Design review of a minibinder against Gossypium secoisolariciresinol dehydrogenase-like protein

Target sequence: MCVVGIPGDNEVRVTHAAKDFKRVFDVNVLGGFLGAKYAARVMVLFKKGCILFTASLASKISIGLPHAHKASKHAVAGLTKSLSVELGEHGIRVNCISPNGIVTPTFQKVIGNFDKKKGEEMFAVSAVLKGTVLDPEDFAHAALNLASDEAKFISGVNLPVDGAYSVSNQSWKMGFAALSE

Starting binder, 72 residues: MKIDFSEAFKEIIEDEDFKKLAKKQGKSPEELLKALKFNVSFSPVLEKGTKESLEARKEFFEFKKEKTKEYL

Co-folded model of the target and the binder:
Amino acid sequence: MCVVGIPGDNEVRVTHAAKDFKRVFDVNVLGGFLGAKYAARVMVLFKKGCILFTASLASKISIGLPHAHKASKHAVAGLTKSLSVELGEHGIRVNCISPNGIVTPTFQKVIGNFDKKKGEEMFAVSAVLKGTVLDPEDFAHAALNLASDEAKFISGVNLPVDGAYSVSNQSWKMGFAALSE
Amino acid sequence: MKIDFSEAFKEIIEDEDFKKLAKKQGKSPEELLKALKFNVSFSPVLEKGTKESLEARKEFFEFKKEKTKEYL
Repeated sequence: MCVVGIPGDNEVRVTHAAKDFKRVFDVNVLGGFLGAKYAARVMVLFKKGCILFTASLASKISIGLPHAHKASKHAVAGLTKSLSVELGEHGIRVNCISPNGIVTPTFQKVIGNFDKKKGEEMFAVSAVLKGTVLDPEDFAHAALNLASDEAKFISGVNLPVDGAYSVSNQSWKMGFAALSE
Repeated sequence: MKIDFSEAFKEIIEDEDFKKLAKKQGKSPEELLKALKFNVSFSPVLEKGTKESLEARKEFFEFKKEKTKEYL
């Protein structure tokens, strides 16, 4: 199991804590690597299989999350690339998925215990892709696709599941909107 | 040919680095493994088009959907 980003730790300004930084890396990066290590020992014998890491949109852009979490998710994306190259020799694929925020009970506790409807409204306001809200089923569909034989030539990829959020920057739009109000 | 990961799960919880990691987190290795299974998934390639693969694909999907609610 992975505790996603050790969500109980508070965001700390760079001037304050190194302790949480190491702990987050130990769980997210070392834990992930150890899981891949032992799975690979089995898969190499069979010359097939796939490894799928859960990264985060924080592996692609800097959003309002703790520094250690964001850095650790970049490291997970890096492990994805390096392991995909090594394990490809054995017919094993390695990818990761980088979702945007999903309003789950765990996410609500991390971000301030707001209710689900309010959290979804916040994501809807910032969304590039309108008319829907990211949910656990969307993540599961992406994971199933990457794990399936239909993805047999997809390896080394950090797949965003974010409705194009990470390829956009809405600060210009928000700046102009602020002038009009 | 079907890949069984049960031995890999046993080896992970017995790994000395993993045990130390679990201890630092105030968790048993088994508790930490639950989080790991979400962060790192291992599967045989999930083939399309057989009854067995349909069941495996459904099980994998439901696992990811339910664990996303818990961990993501």

The site on the target, a secoisolariciresinol dehydrogenase-like protein from cotton, centred on a strand (Cys50 to Thr54) and two helical stretches (Arg23 to Phe46 and Pro136 to Ala147). The binder's strand paired with the target's strand, its first three helices lay against the first stretch, and its fourth helix covered the second. A binder loop ran past the target's acidic Asp149 and Glu150.

All structures here, and every gain, loss or tie, were computed rather than measured. Each round was built on the best design so far, called the reference.

Round 1. Versus the reference, K48V+R57K+F60I+L72F was predicted to bind worse. In the binder's fourth helix, Phe60 had rested on target Ala143, Leu144 and Ala147, whereas the smaller Ile60 made no lasting contact. Binder positions 48 and 57 both lost their salt bridges to target Glu150. The new terminal Phe72 reached beyond target Phe139 to Thr54, Pro99 and Ile102, but this apparently did not cover the losses. The starting design remained the reference.

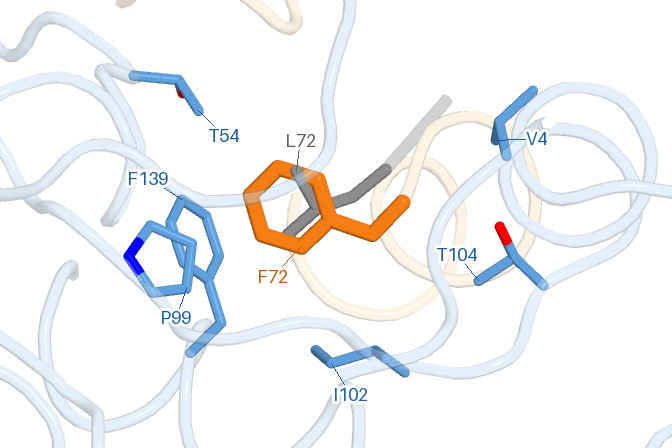
L72F among target Thr54, Pro99, Ile102 and Phe139, with the old side chain gray, the new one orange and target residues blue. Each close-up shows one of several predicted models, with close polar atoms joined by dashes; some don't hold up in repeat predictions, and the text doesn't count them.

Round 2. If tested, I3P+Q25E+E47D+T68A was expected to come out level with the reference. Glu25, in the binder's second helix, gained a salt bridge to target Arg23, and binder Ala68 touched target Phe139 as well as Pro136. Against that, binder Pro3 lost contact with target Lys48, and binder Asp47 put a negative charge near target Asp149. Gains and losses may have cancelled, and the set was not kept.

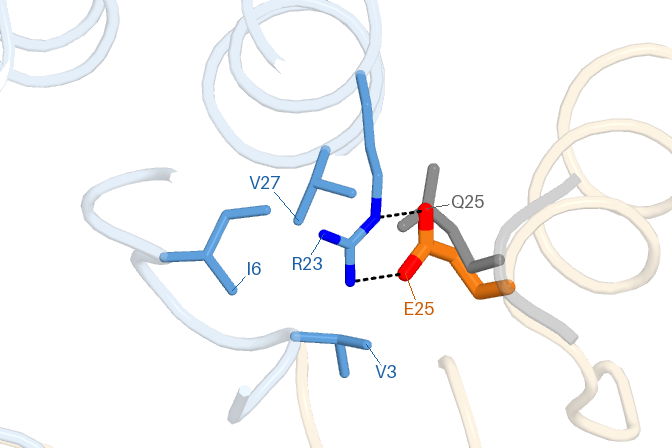
Q25E beside target Arg23 and Val27.

Round 3. E47S was flagged as probably indistinguishable from the reference in predicted binding. This binder loop position only grazed target Asp149 as either glutamate or serine, so there was presumably little to lose. A backbone hydrogen bond between binder Lys48 and target Asp149 disappeared at no evident cost. Glu47 stayed.

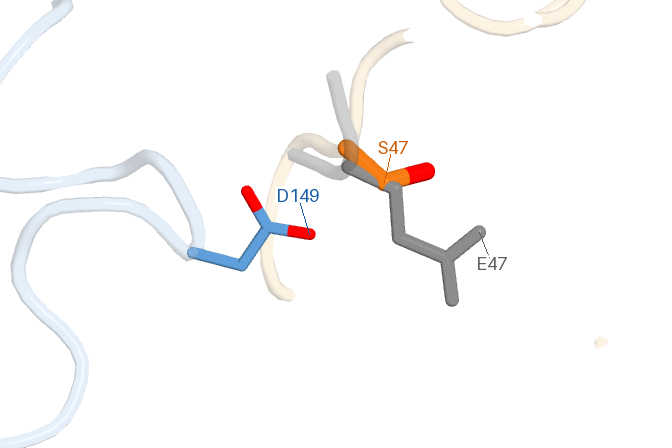
E47S next to target Asp149.

Round 4. In the F42Y+V45F+R57V+E70A variant, predicted recognition of the target was far poorer. The binder could not be placed reliably, so only the old contacts were known. Binder Phe42 had lain on target Ala39 and Met43, and binder Val45 on target Gly49 and Asp149. In the binder's fourth helix, Arg57 had met target Leu144 and Glu150, and Glu70 had made a backbone hydrogen bond to target Thr106. A hydroxyl on a nonpolar patch, a bulky ring in the loop or the loss of arginine's charge could each have contributed. All four replacements were discarded.

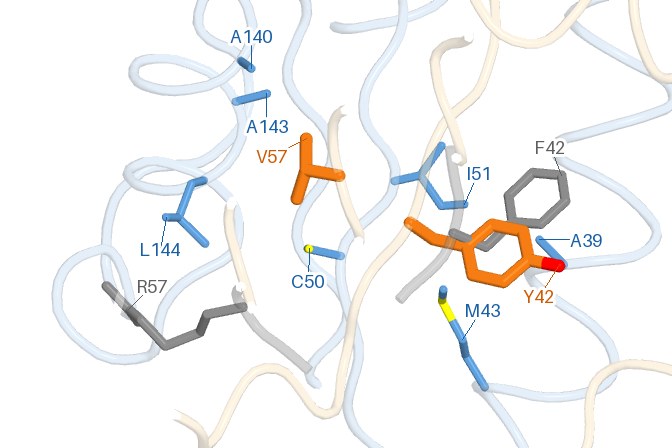
F42Y and R57V with target Ala39, Met43 and Leu144.

Round 5. S43T, when placed in the reference, left computed binding where it was. This binder strand residue bonded to target Cys50 from backbone to backbone, which serine and threonine can do equally. The extra methyl group found no new partner, and the reference was unchanged.

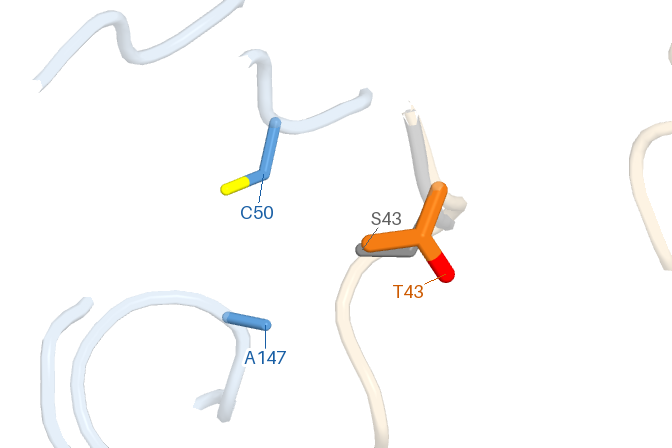
S43T near target Cys50 and Ala147.

Round 6. For mutant M1E+S41T+S43T+K64M, predicted binding was enhanced. Met64, in the binder's fourth helix, kept lysine's contacts with target Ala140 and Ala143 and added Phe139, putting an uncharged chain on a nonpolar surface. Binder Thr41 and Thr43 preserved the backbone pairing with target Leu52 and Cys50, and threonine's preference for strands may have steadied it. Binder Glu1 largely gave up methionine's contact with target Phe46. Met64 was a plausible source of the gain but was never tested alone. All four replacements entered the reference.

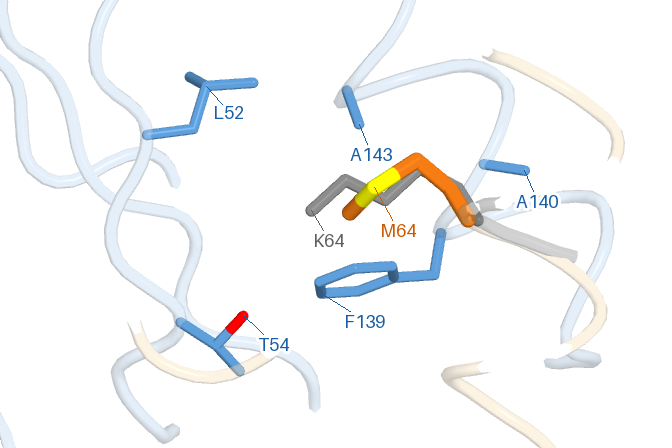
K64M against target Phe139, Ala140 and Ala143.

Round 7. Versus the new reference, Q25E was predicted to bind better. Binder Glu25 lay against target Arg23 and Val27 as glutamine had, and its charge added a salt bridge to Arg23. That pairing probably explained the gain, although bridges from binder Asp15 to target Lys37 and from binder Arg57 to target Glu150 lapsed. In round 2, the accompanying replacements or the different background may have masked the benefit. Glu25 was carried forward.

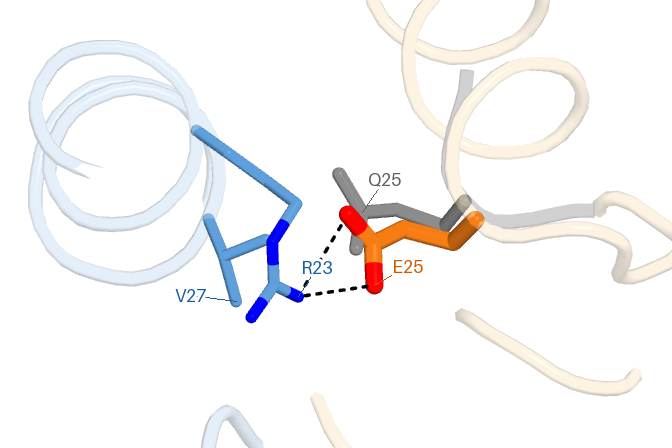
Q25E with target Arg23 and Val27.

Round 8. If tested, T68A was expected to finish level with the reference. Near the end of the binder's fourth helix, Thr68 by now touched both Pro136 and Phe139 of the target. Alanine reached the same pair, suggesting that threonine's hydroxyl and branching added little. Thr68 was retained.

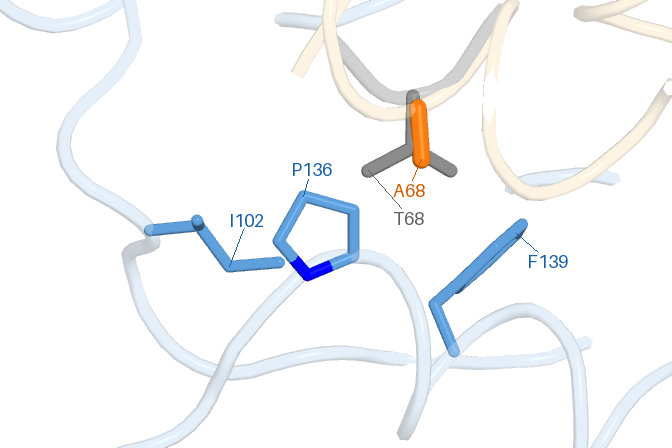
T68A beside target Ile102, Pro136 and Phe139.

Round 9. A8V+T43I was flagged by the prediction as probably looser than the reference. Val8, in the binder's first helix, extended from target Tyr38 to Ala39 and Val42, while binder Phe5 lost its contact with Val42. Binder Ile43 kept the backbone bond to target Cys50 and added packing against Cys50 and Ala147, and binder Arg57 gained polar contacts with the target's acidic loop. These mostly added contacts did not explain the decline, though the larger side chains may have crowded snug positions. Neither was kept.

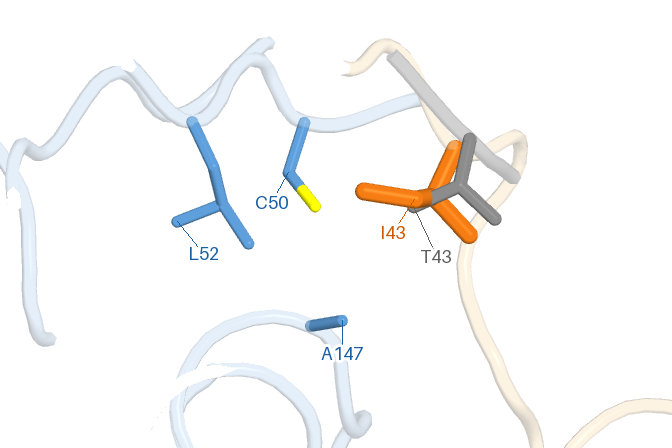
T43I among target Cys50, Leu52 and Ala147.

Round 10. In the L46Q+Y71W variant, modelled recognition of the target was far poorer. Gln46, in the binder loop, kept leucine's backbone bonds to target Ala147 and Asp149, and touched Leu144 and Ser148 as well as Ala147. Binder Trp71 met target Met1 as tyrosine had, but binder Leu72 came off target Phe139. A polar amide may have suited the leucine and alanine surface poorly, or the larger ring may have disturbed the binder's tail. The contacts did not account for so large a drop, and the pair was rejected.

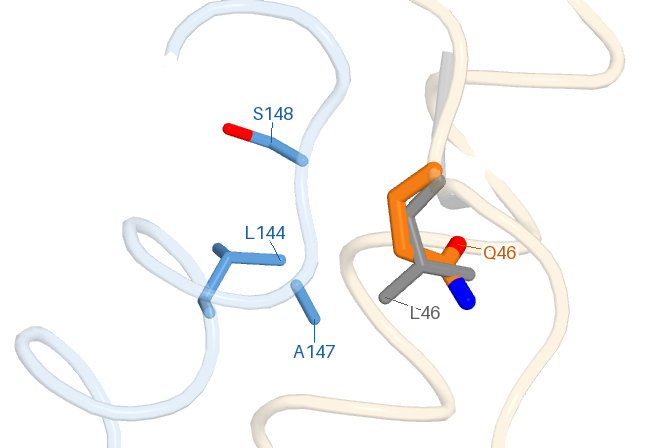
L46Q against target Leu144, Ala147 and Ser148.

Round 11. T68V, when placed in the reference, left predicted binding unchanged. Valine has nearly threonine's shape without the hydroxyl, and it sat on the same target Pro136 and Phe139. Binder Leu72 traded target Phe139 for Pro99 and Ile102, which suggested that leaving Phe139 was not in itself enough to explain round 10. The reference stood.

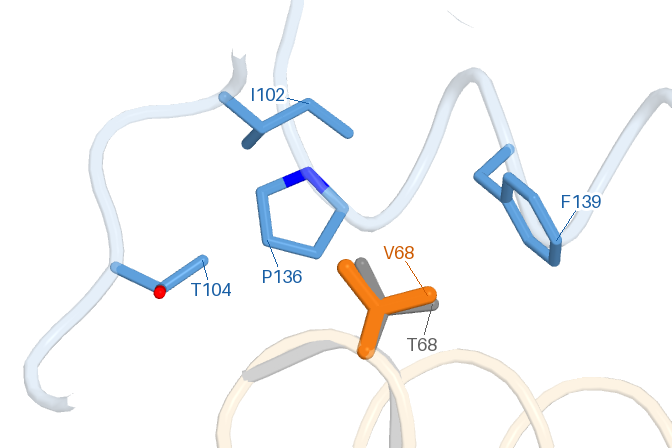
T68V near target Ile102, Thr104, Pro136 and Phe139.

Round 12. For mutant F42M+P44Y, computed binding was diminished. Met42 in the binder's strand touched target Ala39 as phenylalanine had, and Tyr44 in the following loop only brushed target Ala147, like proline before it. The contacts offered no clear cause. Exchanging a rigid ring for a flexible chain, or removing proline's restraint on the backbone, may have loosened this segment. Both replacements were dropped.

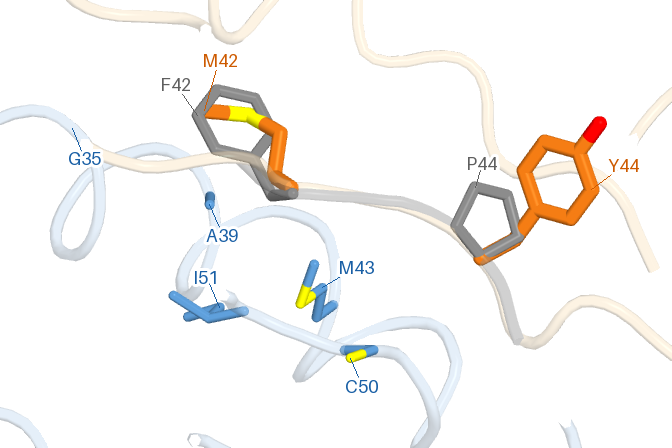
F42M and P44Y with target Ala39, Met43, Cys50 and Ile51.

Round 13. Versus the reference, N39D was predicted to bind equally well. Just before the binder's strand, Asp39 kept asparagine's backbone bond to target Thr54, although both it and binder Tyr71 lost touch with target Met1. The position seemed to work mainly through its backbone, and Asn39 stayed.

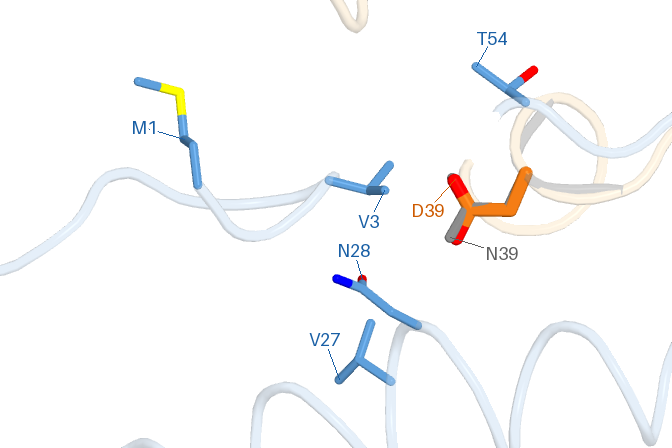
N39D near target Met1, Asn28 and Thr54.

Round 14. If tested, E7K+K24Q was expected to come out ahead of the reference. Lys24, in the binder's second helix, had held a positive charge close to target Lys22. Neutral Gln24 removed that repulsion and settled against target Arg23. Binder position 7 made no lasting target contact in either form, so K24Q was the likelier cause, though the two were not separated. Both joined the reference.

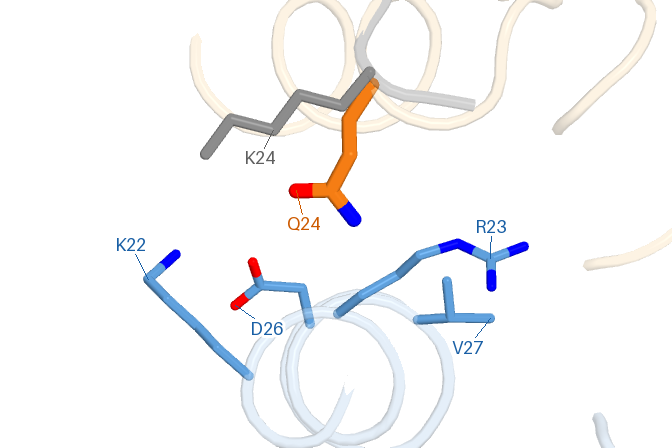
K24Q beside target Lys22, Arg23, Asp26 and Val27.

Round 15. T68S was flagged as probably no different from the reference in computed binding. Binder Ser68 kept target Phe139 but lost Pro136, and binder Lys69 lost a backbone hydrogen bond to target Thr106. As with alanine and valine, the position appeared tolerant of small side chains. Thr68 remained.

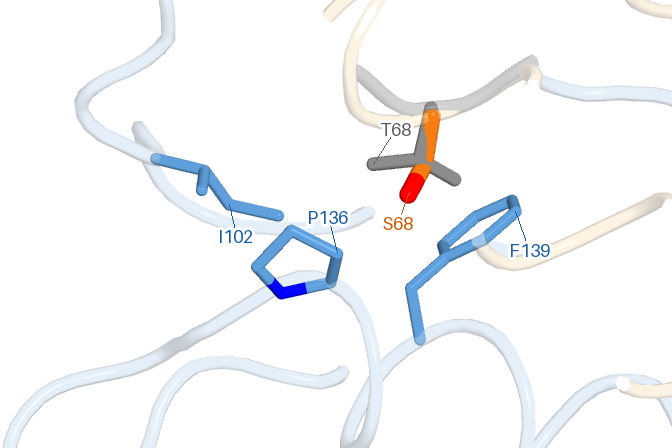
T68S with target Ile102, Pro136 and Phe139.

Round 16. In the F42V+V45L variant, predicted recognition of the target was poorer. Binder Val42 touched target Met43 and Ile51 in addition to Ala39. Binder Leu45 moved from target Gly49 to Ser148 while keeping Asp149, with which binder Glu47 lost contact. Valine may have filled the space less well than a phenyl ring despite having more neighbours, or leucine may have displaced the loop. Neither was adopted.

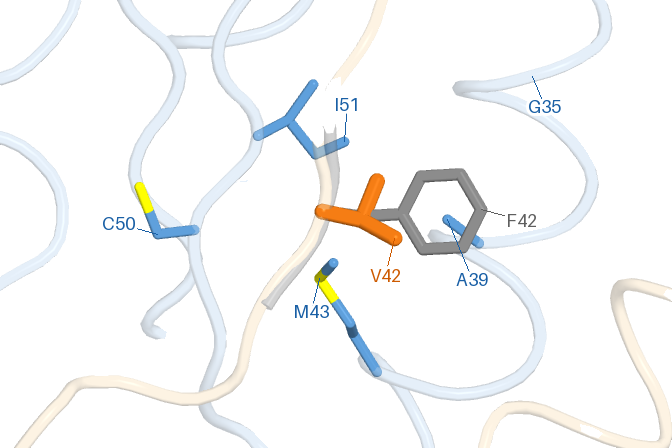
F42V among target Ala39, Met43 and Ile51.

The best design came from round 14. It carried M1E+E7K+K24Q+Q25E+S41T+S43T+K64M and was predicted to bind far better than the start.

Final binder: EKIDFSKAFKEIIEDEDFKKLAKQEGKSPEELLKALKFNVTFTPVLEKGTKESLEARKEFFEFMKEKTKEYL

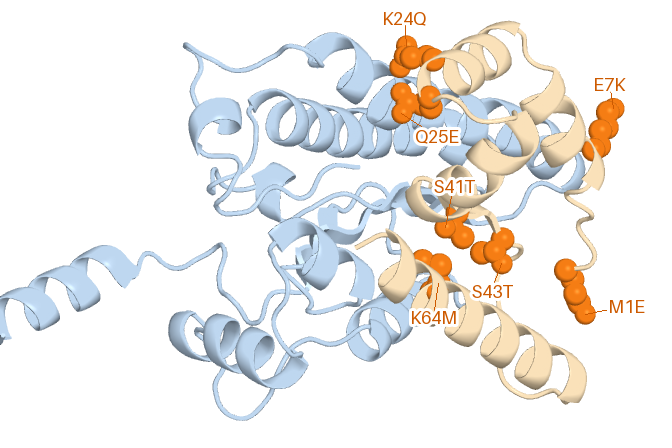
The final complex, with the target pale blue, the binder pale orange and side chains that differ from the start as orange spheres.

The predictions favored a binder that paired its backbone with target Thr54, Leu52 and Cys50 through positions 39, 41 and 43, with threonine suiting the last two. Nonpolar side chains flanked this pairing: binder Val40 and Phe42 lay on the target helix from Gly32 to Ala39, and binder Leu46, Phe60, Phe61 and Met64 on the helix from Glu137 to Ala147. Beside the target's basic Lys22 and Arg23, the favored binder residues were neutral glutamine at 24 and glutamate at 25, the latter being the only gain shown by a single replacement. Binder Lys48 supplied the opposite charge for target Glu150.

The predictions disfavored variants that replaced binder Phe42 or Pro44, enlarged Ala8, Thr43, Val45 or Tyr71, made Leu46 polar, or shrank Phe60 while giving up the bridges to target Glu150. Each of those changes came with others, so the blame remained shared. The replacements tried at binder positions 39, 47 and 68 made little predicted difference, and extra contacts alone were a poor guide to improvement.